# A helical minibinder against a YtkA-like domain

## The starting design and its pose

The starting design is a helical minibinder of 80 residues that lays its second helix across a largely loop-built surface of the target, a YtkA-like domain-containing protein from Anaerobacillus. All structures and binding outcomes described here come from computation, and none is a measurement.

Target sequence: MRKFNLFMTFFIMVMVVTGCSTSNPPAEVQVTFLDDGQTISTNDFHTYTVQIKNKDGLALDVESVYMFMNMKMMNHPIEGTMNKVDTGLYEIDLPLAMSGDWYVDVSVTYKGETIVYEDFSITAEGPKQMEWMKGFNKDHK

Starting binder sequence: SMKEVVKELEEKVKKFMEDADEEDLDHVLGNAKGYEDYIEFLLEELEEDGKTDSEEYKKLEKLLEKVEEFIKELEEERAQ

The two are predicted to dock like this:
Amino acid sequence: MRKFNLFMTFFIMVMVVTGCSTSNPPAEVQVTFLDDGQTISTNDFHTYTVQIKNKDGLALDVESVYMFMNMKMMNHPIEGTMNKVDTGLYEIDLPLAMSGDWYVDVSVTYKGETIVYEDFSITAEGPKQMEWMKGFNKDHK
Amino acid sequence: SMKEVVKELEEKVKKFMEDADEEDLDHVLGNAKGYEDYIEFLLEELEEDGKTDSEEYKKLEKLLEKVEEFIKELEEERAQ
Repeated sequence: MRKFNLFMTFFIMVMVVTGCSTSNPPAEVQVTFLDDGQTISTNDFHTYTVQIKNKDGLALDVESVYMFMNMKMMNHPIEGTMNKVDTGLYEIDLPLAMSGDWYVDVSVTYKGETIVYEDFSITAEGPKQMEWMKGFNKDHK
Repeated sequence: SMKEVVKELEEKVKKFMEDADEEDLDHVLGNAKGYEDYIEFLLEELEEDGKTDSEEYKKLEKLLEKVEEFIKELEEERAQ
């Protein structure tokens, strides 16, 4: 009893391409660390810059931005609360204690929620700085 | 404690030297220099505290020698 026929033509092409790979962070906030992947001298404080945008690519003000830098080889955090210098643009002056790879975590507080943006890094190069070998927190005296 | 710091550092240096990526000699040298800097800092701290006879001081001296020899080997390899 199977005489017809024609209902099943357009359901073959379900290719779900999720351009968003579903990783957190939320698509609402986009964080760019402008110094990511750069080599930074240990000879002096360096000004680090973070740019924050909404999903439409427009500059976005947030409640706070916090930078945390450290090394895998030892625990000597270099960190502090970043200063807003323009809409969606944040800066902080921080030292580096020694040569090697430093990972950088950027914590953004927006609409009462804090999201940590990881996978940023810098390479430190230059003489060791004894003053900073035990860490530095710009928010603490 | 300094005992824990030195033990952890010895383990990290050993693994770092075992896992060194020959394809990226400049990067490995930068991190080896970092280990050298940190060991020197710890030795200086112990010297200021008058603890140059400590077990930790002697371990750090030995570890520093290993790291410096490793750096020398990497520099020779890069020069080839």

On helix 2 of the binder, His27 and Asn31 hydrogen-bond to the target's Asp101, while Tyr35, Asp37, Tyr38, Phe41 and Glu44 lie against a methionine-rich surface. Glu40 and Glu45 form salt bridges with target Lys128 and Lys134. From helix 1, Lys12 reaches the target backbone at Lys72 and Met73.

Each step applies one or more swaps to the parent sequence, meaning the best design so far, and is judged against it. Swapped residues always belong to the binder.

## The face of helix 2

The first step is Gly34→Phe/Tyr35→Phe. In the parent, Gly34 only grazes target Met73, Met74, Met98 and Ser99, and Tyr35 rests on Met73. Predicted affinity decreases sharply, and the variant has no reliable pose. Glycine probably lets the helix come close to the target here, leaving no room for a ring, although the swaps are not tested separately.

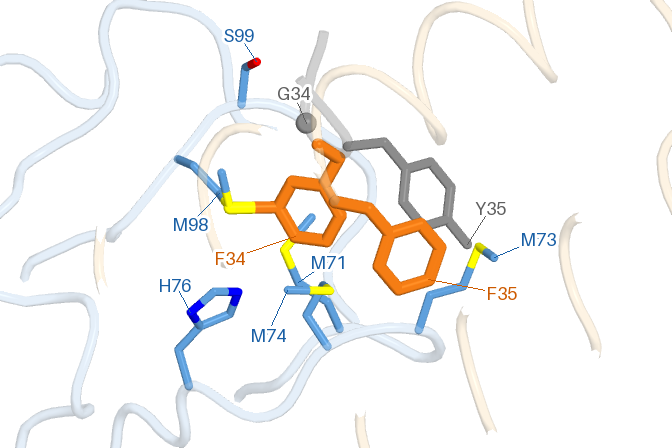
Gly34→Phe/Tyr35→Phe near target Met73, Met74, Met98 and Ser99, with old side chains in gray, new ones in orange and target residues in blue. In every panel, a dashed line is a polar contact in that particular model; the text counts only contacts that most of the models share.

Lys12→Glu/Phe41→Val alters the lysine that bonds to the target's Lys72–Met73 backbone and the ring that lies on its Met130, Met133 and Lys134. The pair is predicted to impair binding severely. No dependable complex emerges. Glutamate cannot donate lysine's hydrogen bonds, and valine covers less surface than phenylalanine, so either could be responsible.

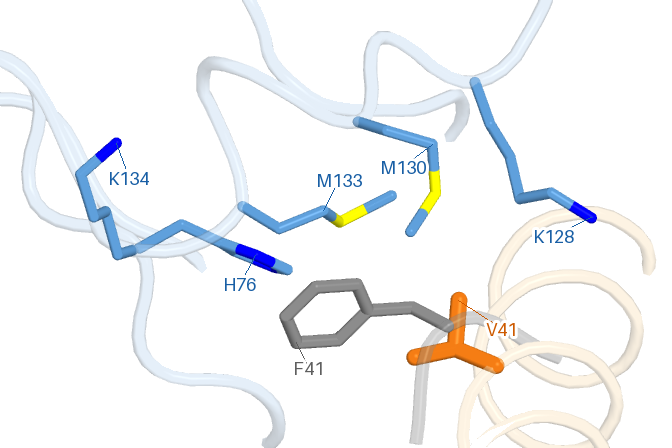
Phe41→Val beside target Met130, Met133 and Lys134.

Glu40→Asp shortens a side chain that lies along target Lys128 and forms a salt bridge with it. The variant is inferior by the score. Asp40 keeps the negative charge but hardly meets the lysine, which suggests that reach matters at this position.

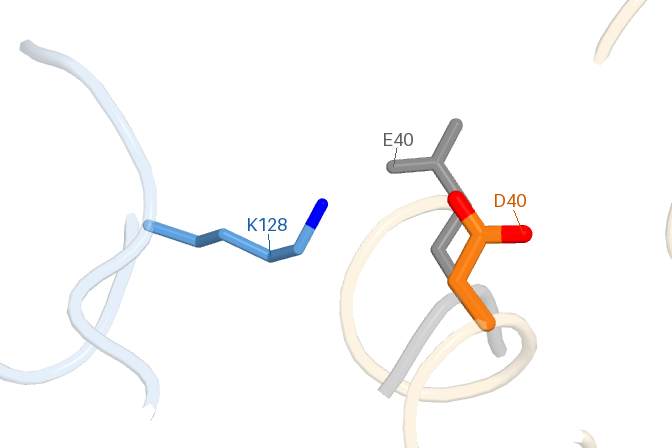
Glu40→Asp beside target Lys128.

Lys12→Leu/Gly34→Thr again replaces the backbone-bonding lysine, together with the glycine facing target Met73, Met74, Met98 and Ser99. This step is computed to be highly unfavorable, and the binder cannot be placed with confidence. Leucine has no side-chain donor, and even threonine may be too bulky at position 34. The two effects cannot be separated.

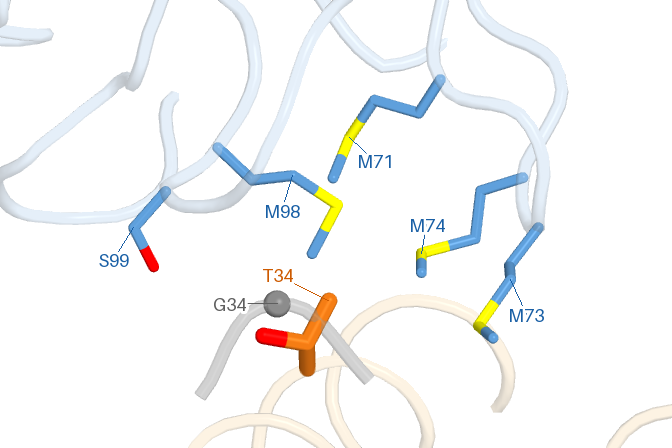
Gly34→Thr among target Met73, Met74, Met98 and Ser99.

## The Gly100 loop and the Lys128–Met130 edge

In Gly30→Ala/Tyr35→Phe, the glycine being replaced makes only faint contact with target Ser99 and Gly100, and the tyrosine lies on Met73. Predicted affinity increases, and the variant becomes the parent sequence. Ala30 forms a backbone-to-backbone hydrogen bond with Gly100, and the binder's Asn31 now touches that residue too. Phe35 contacts both Met73 and Met74. Alanine may steady the helix, while a ring without a hydroxyl should suit the nonpolar methionines, but the credit belongs to the pair.

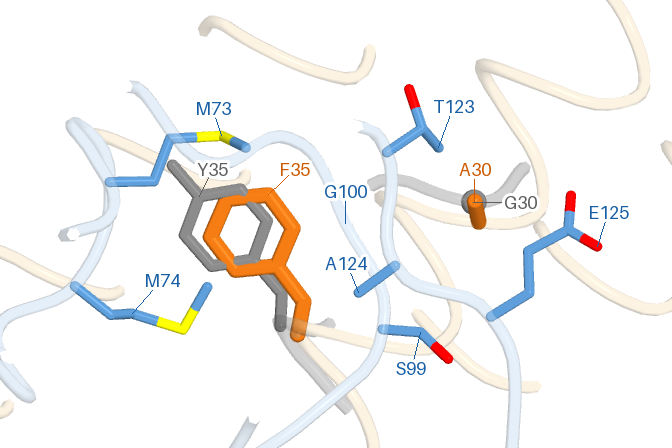
Gly30→Ala/Tyr35→Phe with target Met73, Met74, Ser99 and Gly100.

Val5→Glu/Lys7→Glu/Ala30→Gly changes two helix 1 residues with no lasting target contact, along with the alanine bonded to target Gly100. It is predicted to diminish binding. The glutamates remain clear of the target, and Gly30 only brushes Ser99 and Gly100. Loss of the backbone bond is the likeliest cause, though the added charges may contribute.

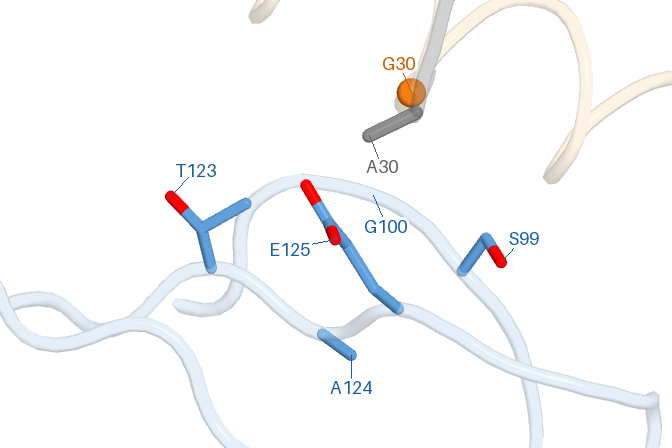
Ala30→Gly next to target Ser99 and Gly100.

The next step is Met2→Phe/Val5→Glu/Glu44→Lys. Met2 and Val5 lie away from the interface, and in this parent Glu44 merely skims target Lys128 and Met130. The variant is superior by the score, so all three swaps are carried forward. Lys44 settles against Met130, plausibly through the hydrocarbon part of its long side chain. Phe2 and Glu5 make no steady contact, but an indirect contribution from them cannot be excluded.

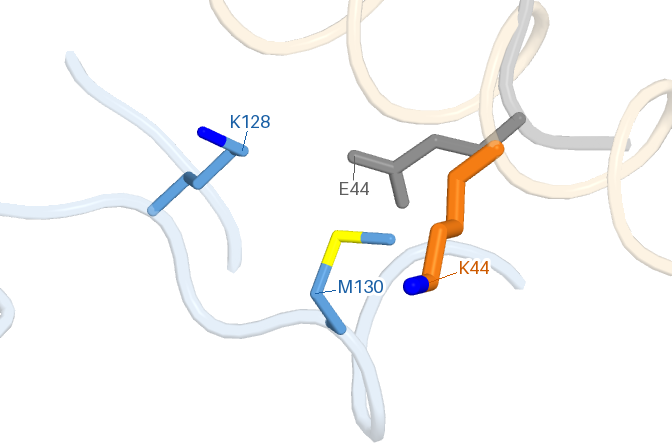
Glu44→Lys near target Lys128 and Met130.

Glu40→Asp/Lys44→Gly trims the salt-bridge partner of target Lys128 and removes the side chain resting on Met130. Predicted affinity decreases. This time Asp40 retains the salt bridge, whereas Gly44 loses touch with the target. The missing Met130 contact and a more flexible helix are plausible costs, although aspartate at position 40 was also computed to be unfavorable alone.

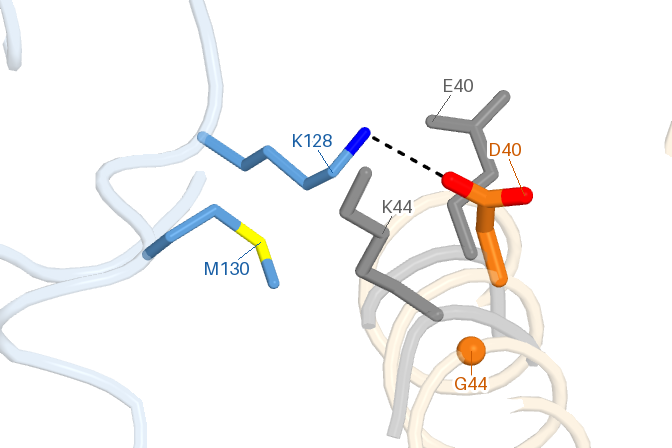
Glu40→Asp/Lys44→Gly opposite target Lys128 and Met130.

## Around Asp101 and Thr39

His27→Ser/Ala30→Tyr replaces a histidine that leans on target Asp101 and hydrogen-bonds to it and to Thr123, as well as the alanine bonded to Gly100. The result is far inferior by the score, with no trustworthy pose. Serine is probably too short to reach histidine's partners, and tyrosine may crowd a place where the backbones meet.

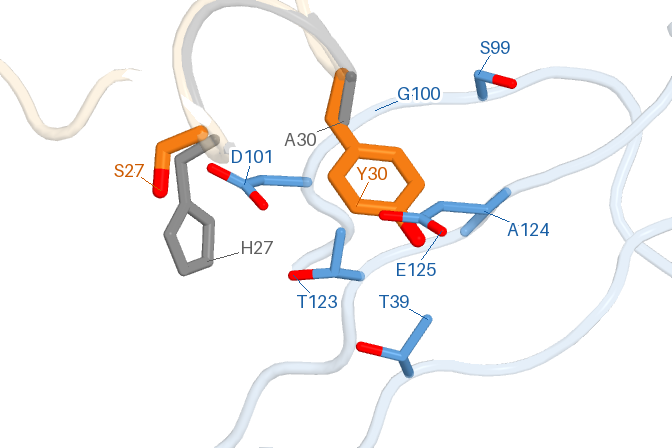
His27→Ser/Ala30→Tyr, with the variant laid onto the earlier design's pose, near target Ser99, Gly100, Asp101 and Thr123.

His27→Glu/Phe35→Tyr/Phe70→Tyr involves the same histidine, the ring on target Met73 and Met74, and a helix 3 residue outside the interface. The combination is computed to be unfavorable. Glu27 still touches Asp101, but loses the hydrogen bonds and brings negative charges together. Tyr35 contacts only Met73, the binder's Asn31 leaves Gly100, and Tyr70 stays off the target. Repulsion and reduced methionine contact may both count.

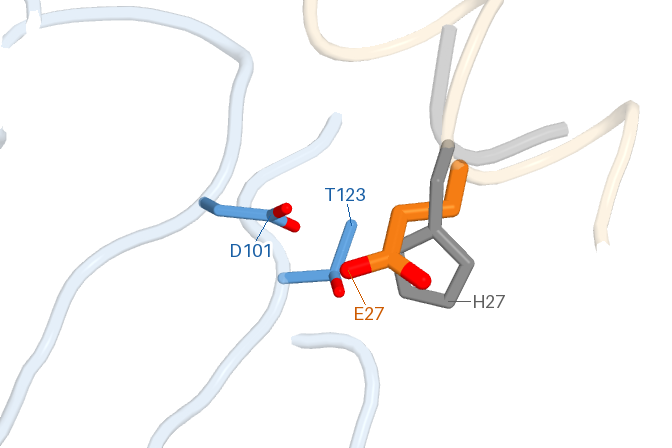
His27→Glu beside target Asp101 and Thr123.

Asp26→Lys changes a helix 2 residue that has no stable contact with the target. The swap is predicted to boost binding and enters the parent sequence. Lys26 lies against Thr39, on a target strand, and hydrogen-bonds to it. The longer side chain apparently bridges a gap that aspartate could not, and its positive charge may be better suited to the nearby target Glu125.

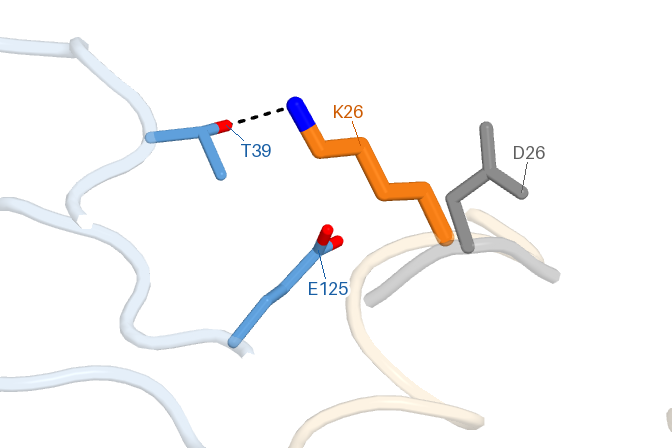
Asp26→Lys near target Thr39 and Glu125.

## Helix 1 and the methionine patches

Leu9→Tyr/Glu18→Lys/Glu36→Lys alters three residues, none of which consistently touches the target. It is predicted to impair binding. The new lysines find no partners, while Tyr9 reaches target Met74. At Met73, however, the binder's Phe16 and Asn31 lose contact, and Lys12 exchanges its backbone hydrogen bond for simple packing. The larger ring may gain its contact by disturbing this neighboring cluster.

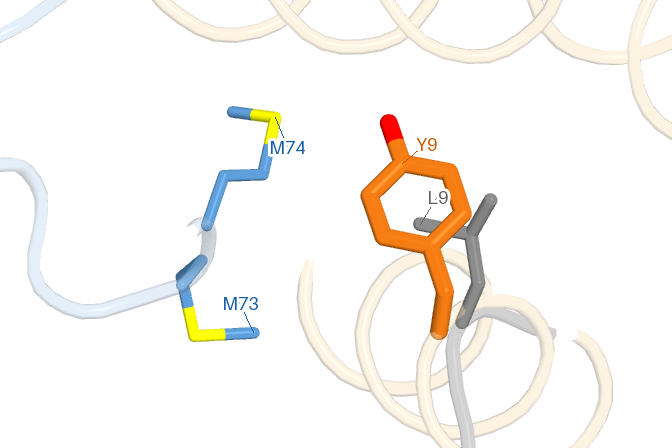
Leu9→Tyr near target Met73 and Met74.

Leu9→Tyr/Phe16→His pairs the same swap at the noncontacting leucine with replacement of a helix 1 ring that rests on target Met73. Predicted affinity decreases steeply. The pose shifts, bringing the binder's Phe2 onto Met74, while Tyr9 scarcely reaches Met73 and His16 makes no steady contact. Lys12 and Asn31 lose their hold on Met73, and the binder's Asp37 loses a hydrogen bond that it makes to the target's Ser99 backbone in the parent. Together the swaps appear to unseat the helices.

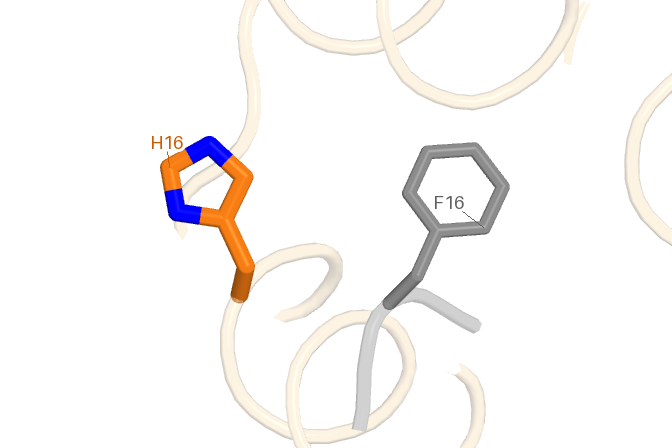
Phe16→His, with the old binder laid onto the new pose and no target residue close enough to be drawn.

Phe16→His/Glu77→Leu combines the change at the ring on target Met73 with one at a helix 3 position away from the interface. The variant is inferior by the score. Neither new residue holds a target contact, and although Lys12 gains packing against Met73, the Asp37 bond to Ser99 disappears again. The smaller, more polar histidine seems a poor match for methionine.

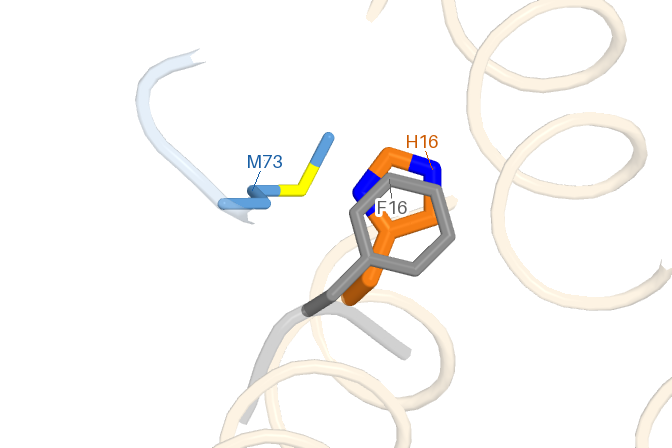
Phe16→His beside target Met73.

Phe41→Leu replaces only the ring spanning target Met130, Met133 and Lys134. It is predicted to diminish binding greatly. Leu41 keeps the methionines but misses Lys134. Further away, Phe16 leaves Met73, and Asp37 loses both its Met98 contact and its Ser99 bond. A broad aromatic face here probably helps seat the whole binder, which also fits the earlier variant containing valine.

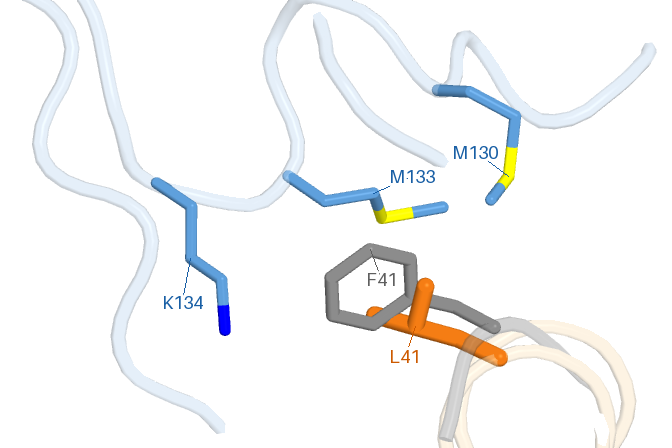
Phe41→Leu against target Met130, Met133 and Lys134.

Leu9→Tyr/Glu18→Lys returns to two noncontacting residues of helix 1, now leaving Glu36 intact. This pair is computed to be strongly unfavorable. Tyr9 again meets target Met74, Lys18 has no partner, and the Lys12 bond and the Phe16 and Asn31 contacts at Met73 are lost. Tyrosine is common to all these disruptions, making it the likely cause. The contacts do not explain why the penalty was milder with Glu36→Lys included.

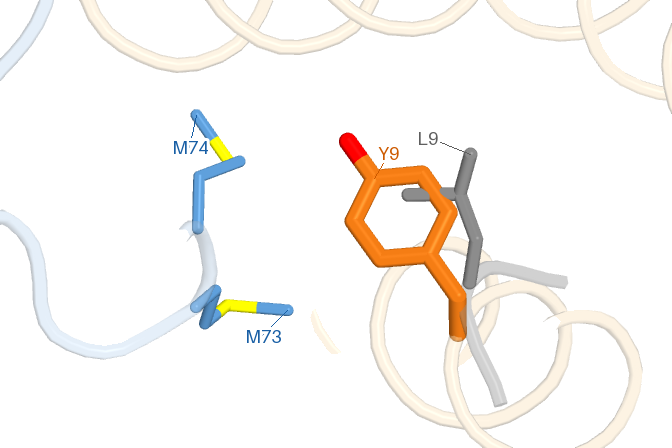
Leu9→Tyr alongside target Met73 and Met74.

## Along helix 2 from Thr39 to Lys128

Lys26→Glu/Ala30→Gln replaces the residues hydrogen-bonded to target Thr39 and Gly100. Predicted affinity decreases by a wide margin. Glu26 sits near the like charge of target Glu125, while Gln30 touches Glu125 and bonds to Ser99 in place of Gly100. Elsewhere, Lys12 packs against Met73 without its hydrogen bond, Asn31 leaves Met73, and Asp37 loses its Ser99 bond. Repulsion and extra bulk probably outweigh the new contacts.

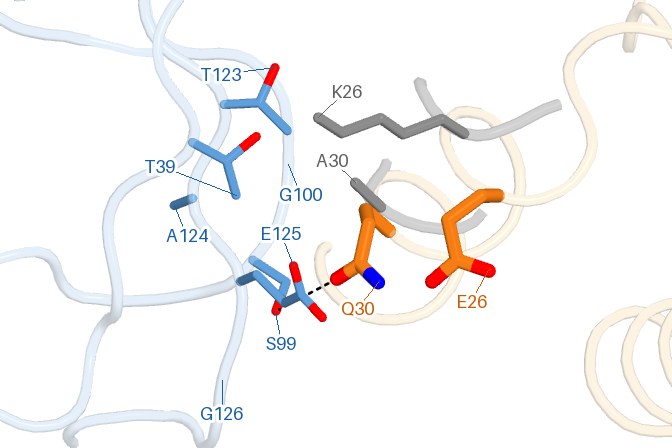
Lys26→Glu/Ala30→Gln near target Thr39, Ser99, Gly100 and Glu125.

Phe35→Met/Glu40→Tyr exchanges the ring on target Met73 and Met74 and the glutamate paired with Lys128. Predicted binding is essentially unchanged, and the parent is retained. Met35 covers the same methionines, and Tyr40 lies across Lys128 and Met130 without a salt bridge. Lys12 again trades its Met73 bond for packing, Asn31 leaves Met73, and Asp37 leaves Met98. The added nonpolar contact may offset these losses, or the swaps may offset each other.

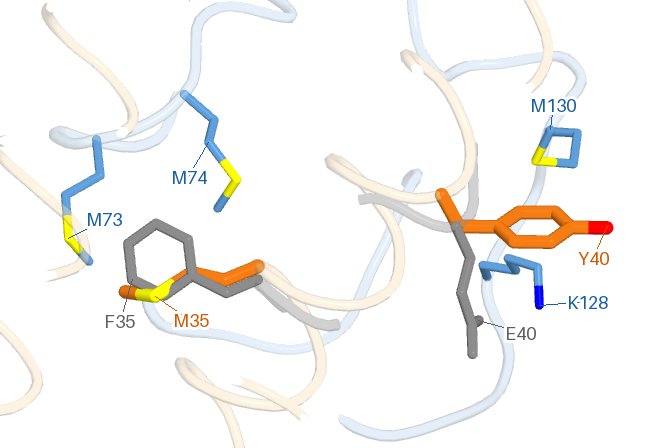
Phe35→Met/Glu40→Tyr with target Met73, Met74, Lys128 and Met130.

Ala30→Gly/Asp37→Asn alters the alanine bonded to target Gly100 and the aspartate that touches Met98 and Lys128 while bonding to the Ser99 backbone. The step is predicted to impair binding. Asn37 preserves those contacts, but Gly30 loses the backbone bond, and the hydrogen bonds from Lys26 to target Thr39 and from His27 to Thr123 also disappear. As before, glycine seems to loosen this end of the helix, though removing the charge near Lys128 could add to the cost.

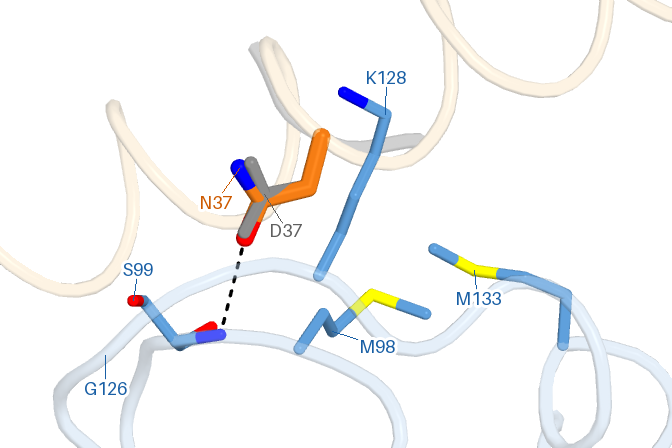
Asp37→Asn near target Met98, Ser99 and Lys128.

## The resulting design

The best design overall carries Met2→Phe/Val5→Glu/Asp26→Lys/Gly30→Ala/Tyr35→Phe/Glu44→Lys. It is far superior to the starting design by the score, and its interface is predicted with confidence.

Final binder sequence: SFKEEVKELEEKVKKFMEDADEEDLKHVLANAKGFEDYIEFLLKELEEDGKTDSEEYKKLEKLLEKVEEFIKELEEERAQ

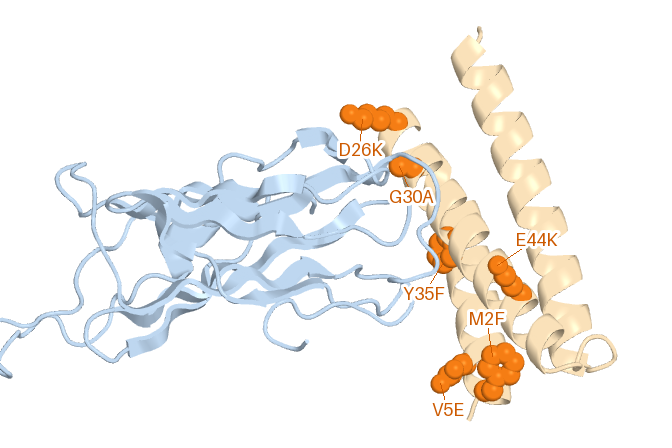
The whole final complex, with the target in pale blue, the binder in pale orange and side chains that differ from the start as orange spheres.

## What the target wants from a binder

The predictions favor a helix that combines hydrogen bonding around the target's Gly100 and Asp101 with nonpolar coverage of its methionines. At the polar end, they favor a long, positive hydrogen-bond donor at binder position 26 to reach Thr39, histidine at 27 for Asp101 and Thr123, and alanine at 30 against Gly100. Asn31 and Asp37 complete this network in the model.

On the methionine surface, the clearest preference is for phenylalanine at binder position 41, where leucine is a poor substitute. Phe16 and a nonpolar residue at 35 cover target Met73, with Lys12 bonding to its backbone. Tyr38 lies on Met74, His76 and Met98, although it was never varied. At the edge, the predictions favor long side chains: Glu40 for target Lys128, Lys44 for Met130, and the unvaried Glu45 for Lys134. Tyrosine at 40 is tolerated alongside methionine at 35.

The changes to avoid, mostly inferred from combined swaps, are added bulk at binder position 34, glycine or large residues at 30, acidic residues at 26 and 27, and shortened side chains at 40, 41 and 44. The predictions also disfavor replacing Lys12 or Phe16, and placing tyrosine at 9, where a new contact comes at the expense of the cluster around target Met73.